User: Which surface of this bacterial HEAT repeat domain-containing protein does the minibinder cover?

Target: MNEKRFSRLKETLKTGGLNEKLSALEELKEEDSAKVNNLLLTLLSSESWTLRNRVCEILAERGEKLGDRLINILNTGVWYSRAAAARTLGLIGKISYIPELLKYKDDSNEVVREEVRNAIKNIVEKDGFNRIQEEFDLDTQEMVREIAGIEYEY

Starting binder: MSEGDELFESLVKFYKDDVSYHVGEKAKKSGNVDEAFIKRVAKQIVRQLSGYPLSEEQKAEVVRAVLSN

A model of the two together, with the target as the first chain:
Amino acid sequence: MNEKRFSRLKETLKTGGLNEKLSALEELKEEDSAKVNNLLLTLLSSESWTLRNRVCEILAERGEKLGDRLINILNTGVWYSRAAAARTLGLIGKISYIPELLKYKDDSNEVVREEVRNAIKNIVEKDGFNRIQEEFDLDTQEMVREIAGIEYEY
Amino acid sequence: MSEGDELFESLVKFYKDDVSYHVGEKAKKSGNVDEAFIKRVAKQIVRQLSGYPLSEEQKAEVVRAVLSN
Repeated sequence: MNEKRFSRLKETLKTGGLNEKLSALEELKEEDSAKVNNLLLTLLSSESWTLRNRVCEILAERGEKLGDRLINILNTGVWYSRAAAARTLGLIGKISYIPELLKYKDDSNEVVREEVRNAIKNIVEKDGFNRIQEEFDLDTQEMVREIAGIEYEY
Repeated sequence: MSEGDELFESLVKFYKDDVSYHVGEKAKKSGNVDEAFIKRVAKQIVRQLSGYPLSEEQKAEVVRAVLSN
């Protein structure tokens, strides 16, 4: 998109009401570029759960290329940004995210803890527990098994 | 105004917008906003509030303010 359109969307996200912000997100979704993705990542700090959740979905469609940026937010953000980063990593669904997510499986913040545990479940559902067994040690496997509710088969 | 009052007013403002959006979407999709749906929205507010360092009394006050007109 041209700079005039991008600047308008940025202003809408700053000053608009929730419906206007959500409409601006749908326009930003059209472009998968560094400048748009940088803006989307800043919106994970929105206090609106509706806006954050929609941004998580859009970022997840970008795939794993934003994974390191999301891991940085998971490690350093305010609690609602950390929760949203965990949610997004779970929607992307890469098993390589498991070690970072496990750091926060017992986070003191209830929302972060819940989103991290759900993200691990989503990764297991997408990639299968066999992939977890191939990539990770037994301690990690046991933590993932417990979180994902995987029963031991005889 | 104290910092606690500013947090309260900010949360009420943001969550009123979130609630208004979801009520509007429910009304568009089903033509009706029933008590069960409002109860689910209230649970979502409580879930989001659990992320903040708030007392149970403060959380109850936010929920009442967000769901009142």

Reply: It covers a mostly helical patch running from target Leu18 and Leu22, across Glu47, Ser48, Trp49 and Thr50, to Trp79, Tyr80 and the acidic Glu110, Glu114 and Glu115. The binder meets it with two helices and a loop. All structures and binding effects here are predictions from scoring modelled interfaces, not measurements.

User: What do the binder mutations Asp18→Leu, Gln44→Ile and Ile45→Met do together?

Reply: Asp18, in the first helix, hydrogen-bonds to target Ser48, Thr50 and the Trp49 backbone; Gln44 and Ile45, in the second, rest against Trp49. The mutant is far inferior by the score, with no reliable placement. Leucine cannot make those hydrogen bonds, which may contribute.

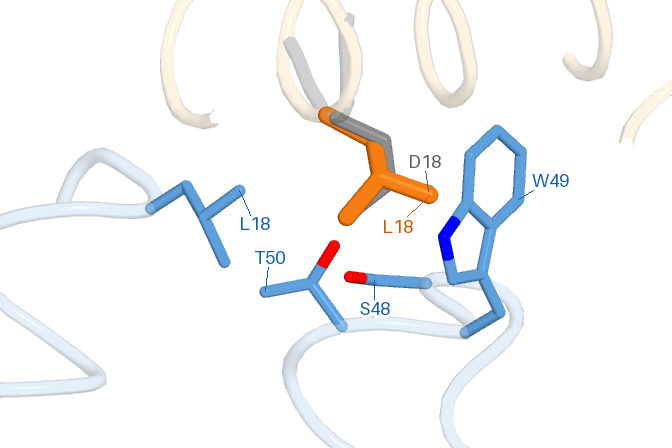
Asp18→Leu overlaid on the starting pose near target Ser48, Trp49 and Thr50, with the old side chain gray, the new orange and the target blue. These views use one predicted model apiece and draw its polar contacts as dashes; the description keeps to bonds found in a majority of the models.

User: What about Ser10→Ala, Asp18→Ser and Tyr52→Lys?

Reply: Besides changing Asp18, these replace Ser10, hydrogen-bonded to target Glu47, and the loop's Tyr52, which lies against target Trp79 and Tyr80. Predicted binding weakens greatly, and the pose is uncertain. Three contact points change at once, so blame cannot be divided.

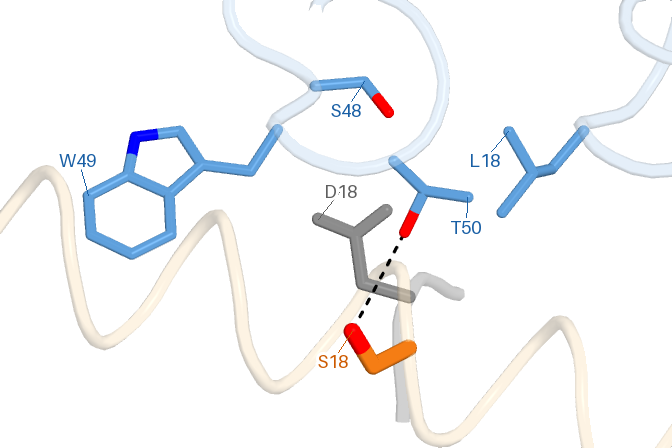
Asp18→Ser beside target Ser48, Trp49 and Thr50.

User: And Tyr15→Trp, Tyr21→Lys and Ile45→Met?

Reply: Tyr15 and Ile45 touch target Trp49, while Tyr21 covers target Leu18, Leu22 and Thr50. This mutant is also far inferior by the score and finds no convincing pose. Lysine may be a poor cover for two leucines.

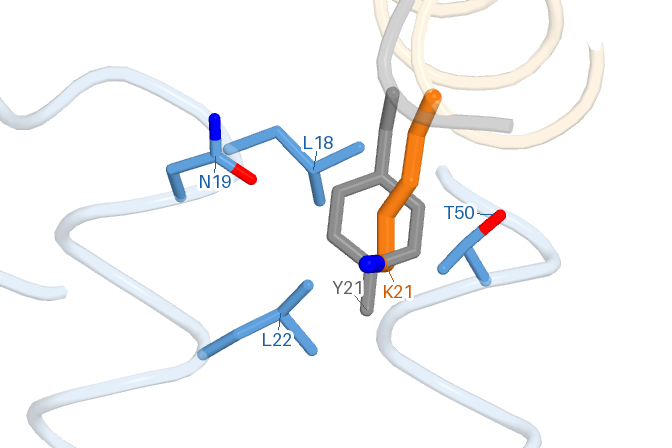
Tyr21→Lys beside target Leu18, Leu22 and Thr50.

User: How do Asp17→Glu and Gln44→Glu fare?

Reply: Asp17 contacts target Leu18, and Gln44 target Trp49. The pair is predicted to strengthen binding and becomes the current lead. Both contacts persist, and Glu17 adds a hydrogen bond to the target Leu18 backbone, probably through its longer reach, though either mutation could supply the gain.

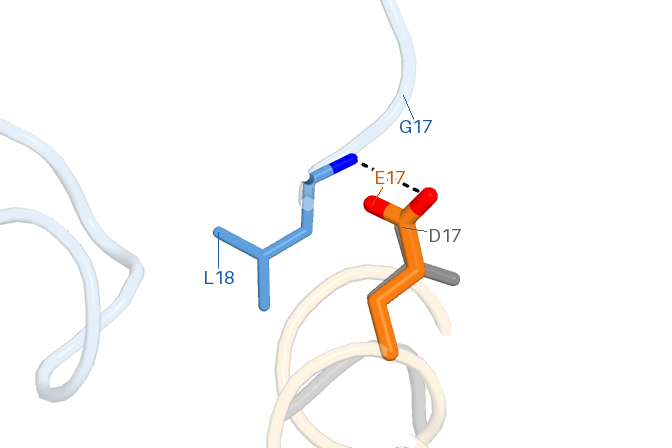
Asp17→Glu beside target Gly17 and Leu18.

User: Suppose that lead takes Tyr15→His and Arg47→Lys.

Reply: Tyr15 leans on target Trp49, and Arg47, in the second helix, forms salt bridges with target Glu114 and Glu115. Binding is predicted to weaken sharply. His15 only grazes Trp49, Lys47 keeps just the Glu114 bridge, and binder Asp18 loses a hydrogen bond to the target Thr50 backbone. The smaller ring plausibly leaves Trp49 less covered.

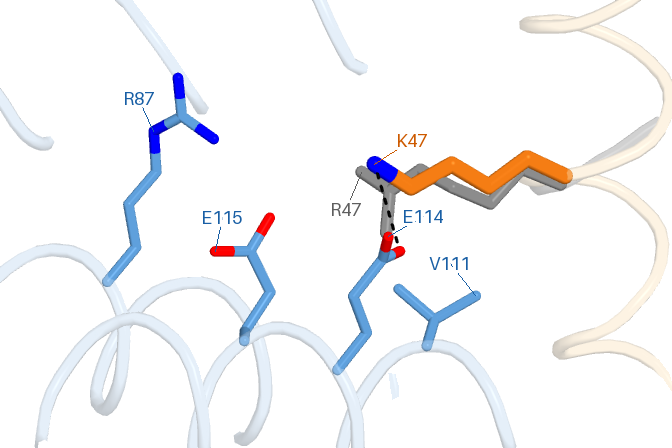
Arg47→Lys beside target Glu114 and Glu115.

User: What of Tyr15→Val, Asp18→Tyr and Tyr52→Val?

Reply: The tyrosines touch target Trp49 and Trp79 respectively, and Asp18 bonds to the target's Ser48–Thr50 stretch. The result is far inferior by the score, without a dependable pose. Removing two rings while crowding a third into a polar site probably spoils the fit.

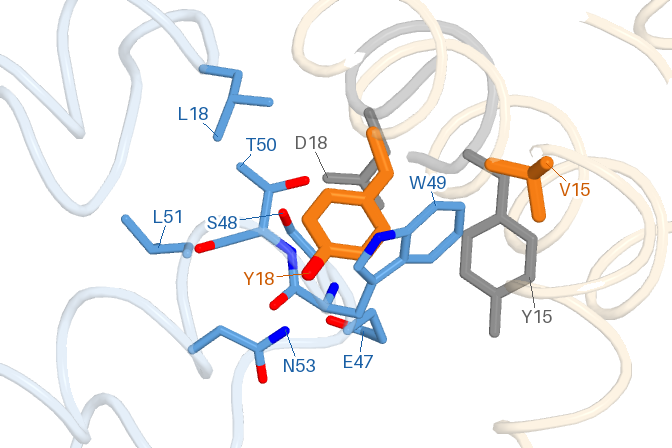
Asp18→Tyr and Tyr15→Val overlaid on the lead's pose near target Ser48, Trp49 and Thr50.

User: And Asp5→Glu, Phe14→Thr and Tyr52→Phe?

Reply: Asp5 has no lasting target contact, Phe14 meets target Glu47, and Tyr52 now touches only target Trp79. Superior by the score, this mutant becomes the current lead. Thr14 contacts target Glu47 and Ser48, and Phe52 reaches both Trp79 and Tyr80, while Glu5 stays clear. A small polar residue may suit that polar spot, outweighing lost contacts from binder Asp18 to the Thr50 backbone and binder Tyr21 to target Leu18.

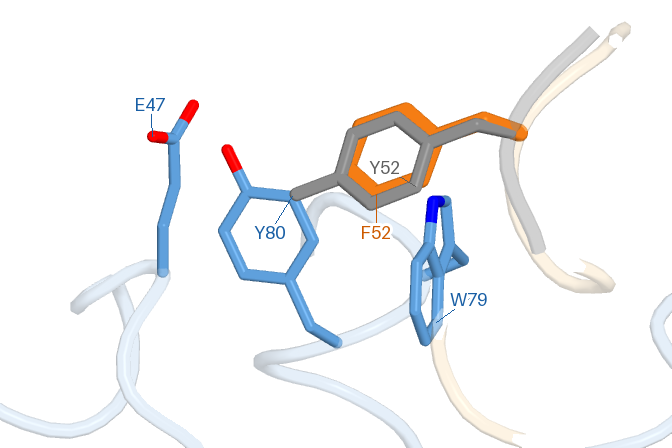
Tyr52→Phe beside target Trp79 and Tyr80.

User: What follows from Arg47→Met, Ser50→Phe and Phe52→Arg?

Reply: Arg47 touches target Val111 alongside its salt bridges, Ser50 brushes target Glu110 and Val111, and Phe52 sits against target Trp79 and Tyr80. The set is predicted to weaken binding. Met47 contacts target Glu110 and Val111, Phe50 meets target Asn109, and binder Glu17 loses its hydrogen bond. The new binder Arg52 leaves Trp79 and lies near the target's own Arg52, suggesting repulsion.

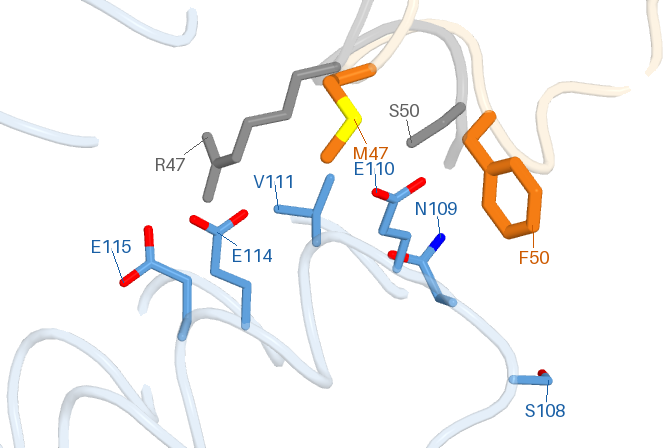
Arg47→Met and Ser50→Phe near target Asn109, Glu110, Val111 and Glu114.

User: How about Arg47→Asn with Phe52→Tyr?

Reply: These replace the same salt-bridging arginine and the ring against target Trp79 and Tyr80. By the score, the mutant is about level, and the lead stays. Asn47 only skims target Val111 and Glu114, Tyr52 keeps Trp79, and binder Asp18 regains its Thr50 backbone bond. The salt bridges therefore seem dispensable, unless other changes compensate.

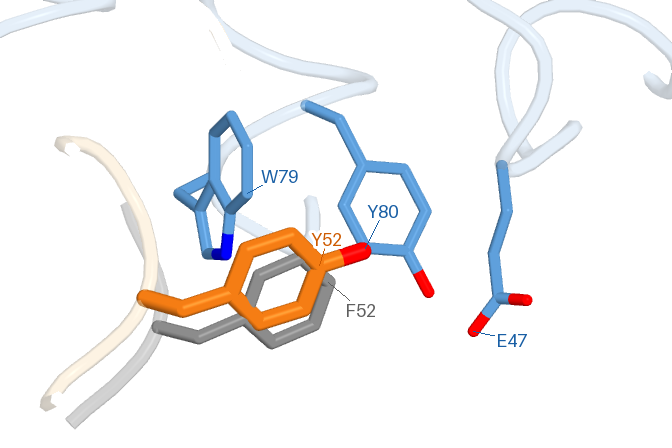
Phe52→Tyr beside target Trp79 and Tyr80.

User: What do Asp18→Glu, Gln48→Ile and Phe52→Ile give?

Reply: Alongside the Asp18 bonds and Phe52 ring contacts, this alters Gln48, which touches target Trp49 and hydrogen-bonds to target Arg52. A large weakening of binding is predicted. Glu18 keeps the hydrogen bonds, but Ile48 loses the Arg52 bond and Ile52 loses Tyr80. Binder Ser10 and Thr14 also lose their contacts, perhaps because the longer glutamate shifts the first helix.

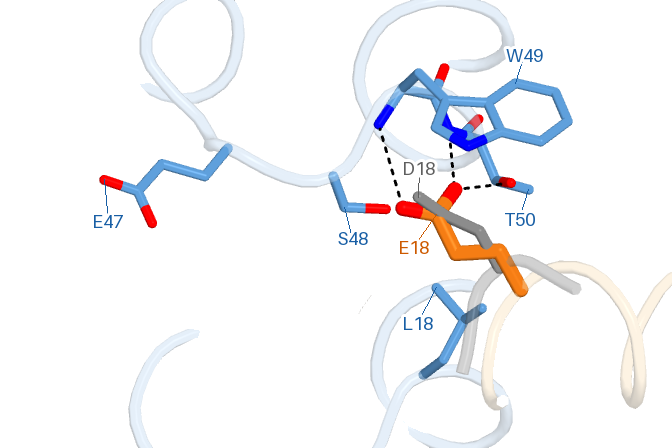
Asp18→Glu beside target Ser48, Trp49 and Thr50.

User: And Asp18→His with Ile45→Tyr?

Reply: Both original residues contact target Trp49, with Asp18 also bonding to target Ser48 and Thr50. The mutant is far inferior by the score, and its placement is unresolved. Two bulky rings may not fit around Trp49.

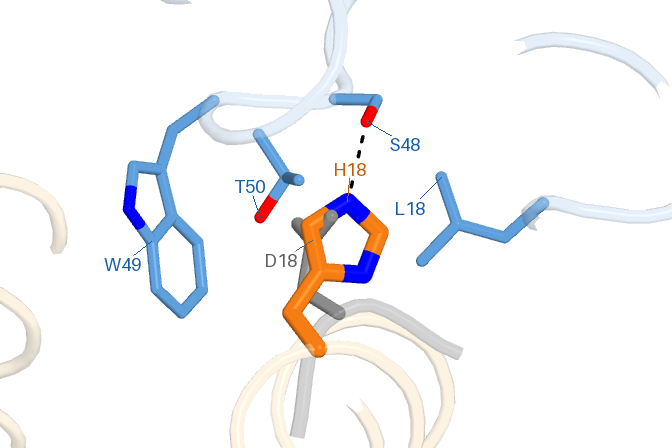
Asp18→His beside target Ser48, Trp49 and Thr50.

User: What about Thr14→Gln, Asp18→Glu and Phe52→Ile?

Reply: Thr14 touches target Glu47 and Ser48, near the Asp18 site, and Phe52 touches target Trp79 and Tyr80. Predicted binding weakens. Gln14 bonds to the Glu47 backbone and Glu18 keeps the hydrogen bonds, but Ile52 has no stable partner. Binder Ser10 again loses its bond and Ile45 leaves Trp49, consistent with a shifted fit.

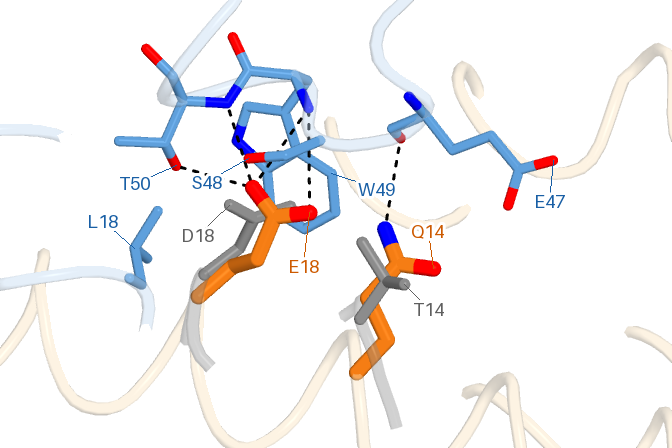
Asp18→Glu and Thr14→Gln near target Glu47, Ser48, Trp49 and Thr50.

User: How do Gly4→Ser, Phe8→Ala and Ile45→Val compare?

Reply: Only Ile45 has a steady contact, with target Trp49. The trio is predicted to strengthen binding and is carried forward as the current lead. Val45 retains Trp49, and Ser4 and Ala8 stay off the interface. Binder Leu11 now meets target Glu47, and binder Tyr21 regains target Leu18. The helices may settle better, but no single mutation can be credited.

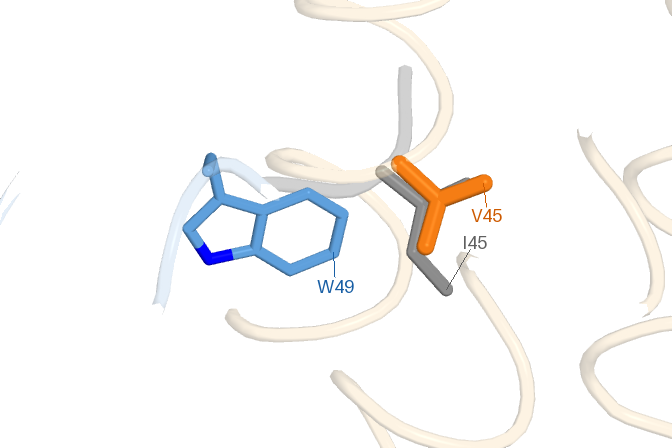
Ile45→Val beside target Trp49.

User: Suppose His22→Lys, Val45→Ile and Phe52→Pro are added.

Reply: His22, in the first helix, hydrogen-bonds to target Trp49 and Thr50; Val45 touches Trp49, and Phe52 target Trp79 and Tyr80. The score makes this far inferior, with no trustworthy pose. Ile45 appears in earlier leads, so the two lost rings are likelier causes.

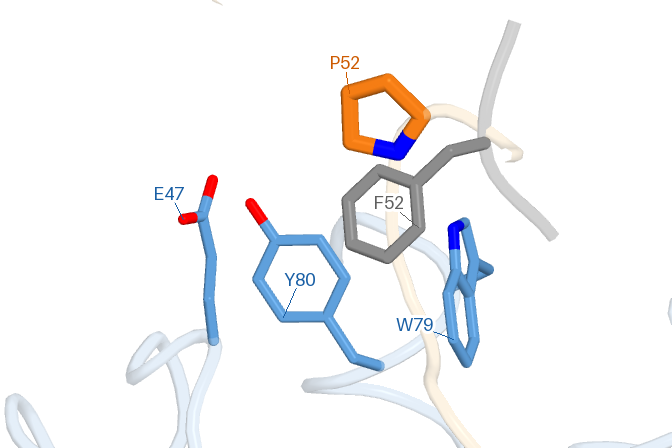
Phe52→Pro overlaid on the lead's pose near target Trp79 and Tyr80.

User: What of Ser10→Trp, Leu11→Val and Gly51→Ala?

Reply: Ser10 bonds to target Glu47, Leu11 rests against it, and the Gly51 backbone bonds to target Trp79. Binding is predicted to weaken markedly. Trp10 and Ala51 keep their partners but lose the hydrogen bonds, Val11 loses contact, and binder Phe52 leaves target Tyr80. Even a methyl group may obstruct the close approach to Trp79.

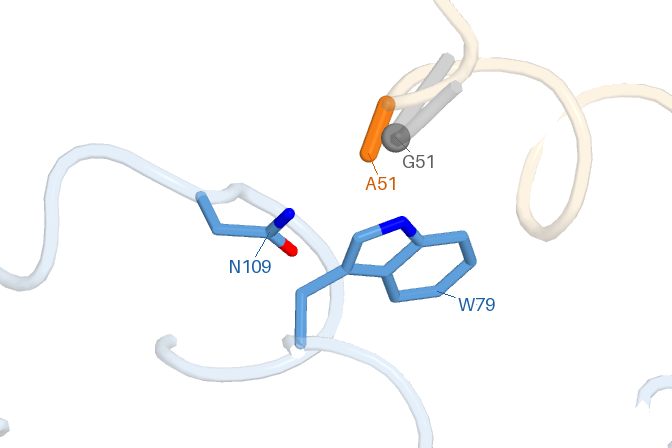
Gly51→Ala beside target Trp79 and Asn109.

User: And Leu11→Gln with His22→Phe?

Reply: Leu11 contacts target Glu47, and His22 bonds to target Trp49 and Thr50. This pair is far inferior by the score and yields no reliable pose. Phenylalanine keeps a ring but lacks histidine's hydrogen-bonding nitrogens, a possible cause.

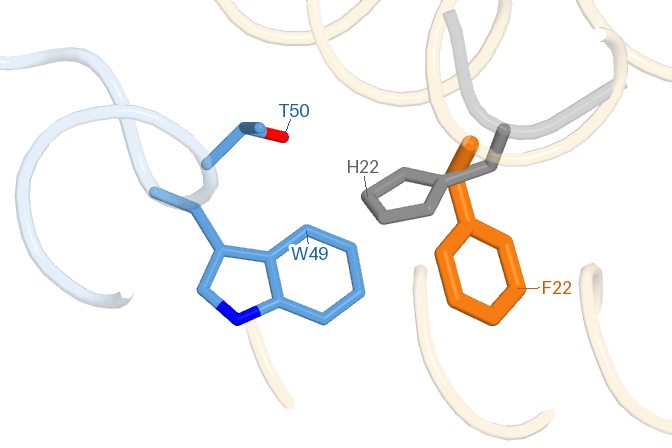
His22→Phe beside target Trp49 and Thr50.

User: What happens with Thr14→Tyr, Glu44→Lys and Gln48→Val?

Reply: Thr14 touches target Glu47 and Ser48, Glu44 and Gln48 flank target Trp49, and Gln48 bonds to target Arg52. Much weaker binding is predicted. Tyr14 keeps only Glu47, Val48 loses the hydrogen bond, and Lys44 lies near target Arg87. The Trp49 contacts survive, so lost polar pairing and charge repulsion are plausible reasons.

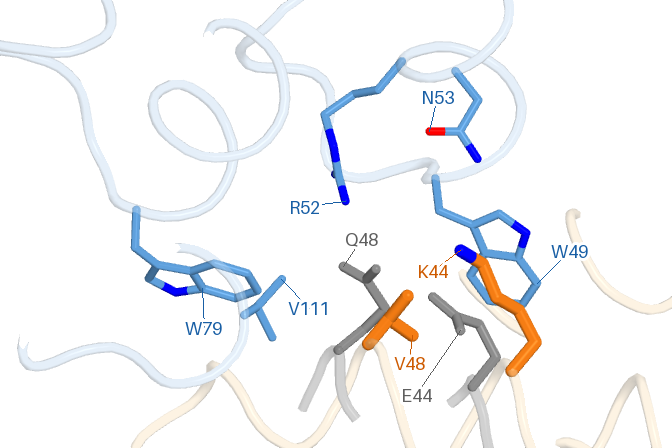
Gln48→Val and Glu44→Lys near target Trp49 and Arg52.

User: Which design is best overall?

Reply: It is the lead combining Gly4→Ser, Asp5→Glu, Phe8→Ala, Phe14→Thr, Asp17→Glu, Gln44→Glu, Ile45→Val and Tyr52→Phe. It is far superior to the start by the score, with a confidently predicted interface.

Sequence: MSESEELAESLVKTYKEDVSYHVGEKAKKSGNVDEAFIKRVAKEVVRQLSGFPLSEEQKAEVVRAVLSN

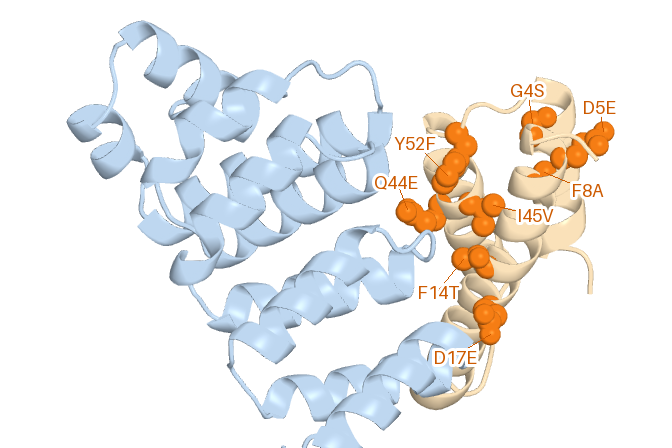
The whole complex, with the target pale blue, the binder pale orange and side chains that differ from the start as orange spheres.

User: What does this target want from a binder?

Reply: The predictions favor surrounding target Trp49 with binder Tyr15, His22, Glu44, a compact Val45 and Gln48, which also bonds to target Arg52. Binder Asp18 supplies a short hydrogen-bonding side chain for target Ser48 and Thr50; every mutant replacing it is inferior by the score, even with glutamate.

At one edge, they favor binder Ser10, Leu11 and Thr14 by target Glu47, with Glu17 and Tyr21 over target Leu18. At the other, they favor binder Gly51 and an aromatic residue at 52 against target Trp79, while binder position 47 seems more tolerant.

They disfavor bulky rings at binder positions 10, 14, 18 and 45, positive charge at 44 or 52, and losing hydrogen bonds at 22 or 48. Because every mutant combines several mutations, each preference remains an inference.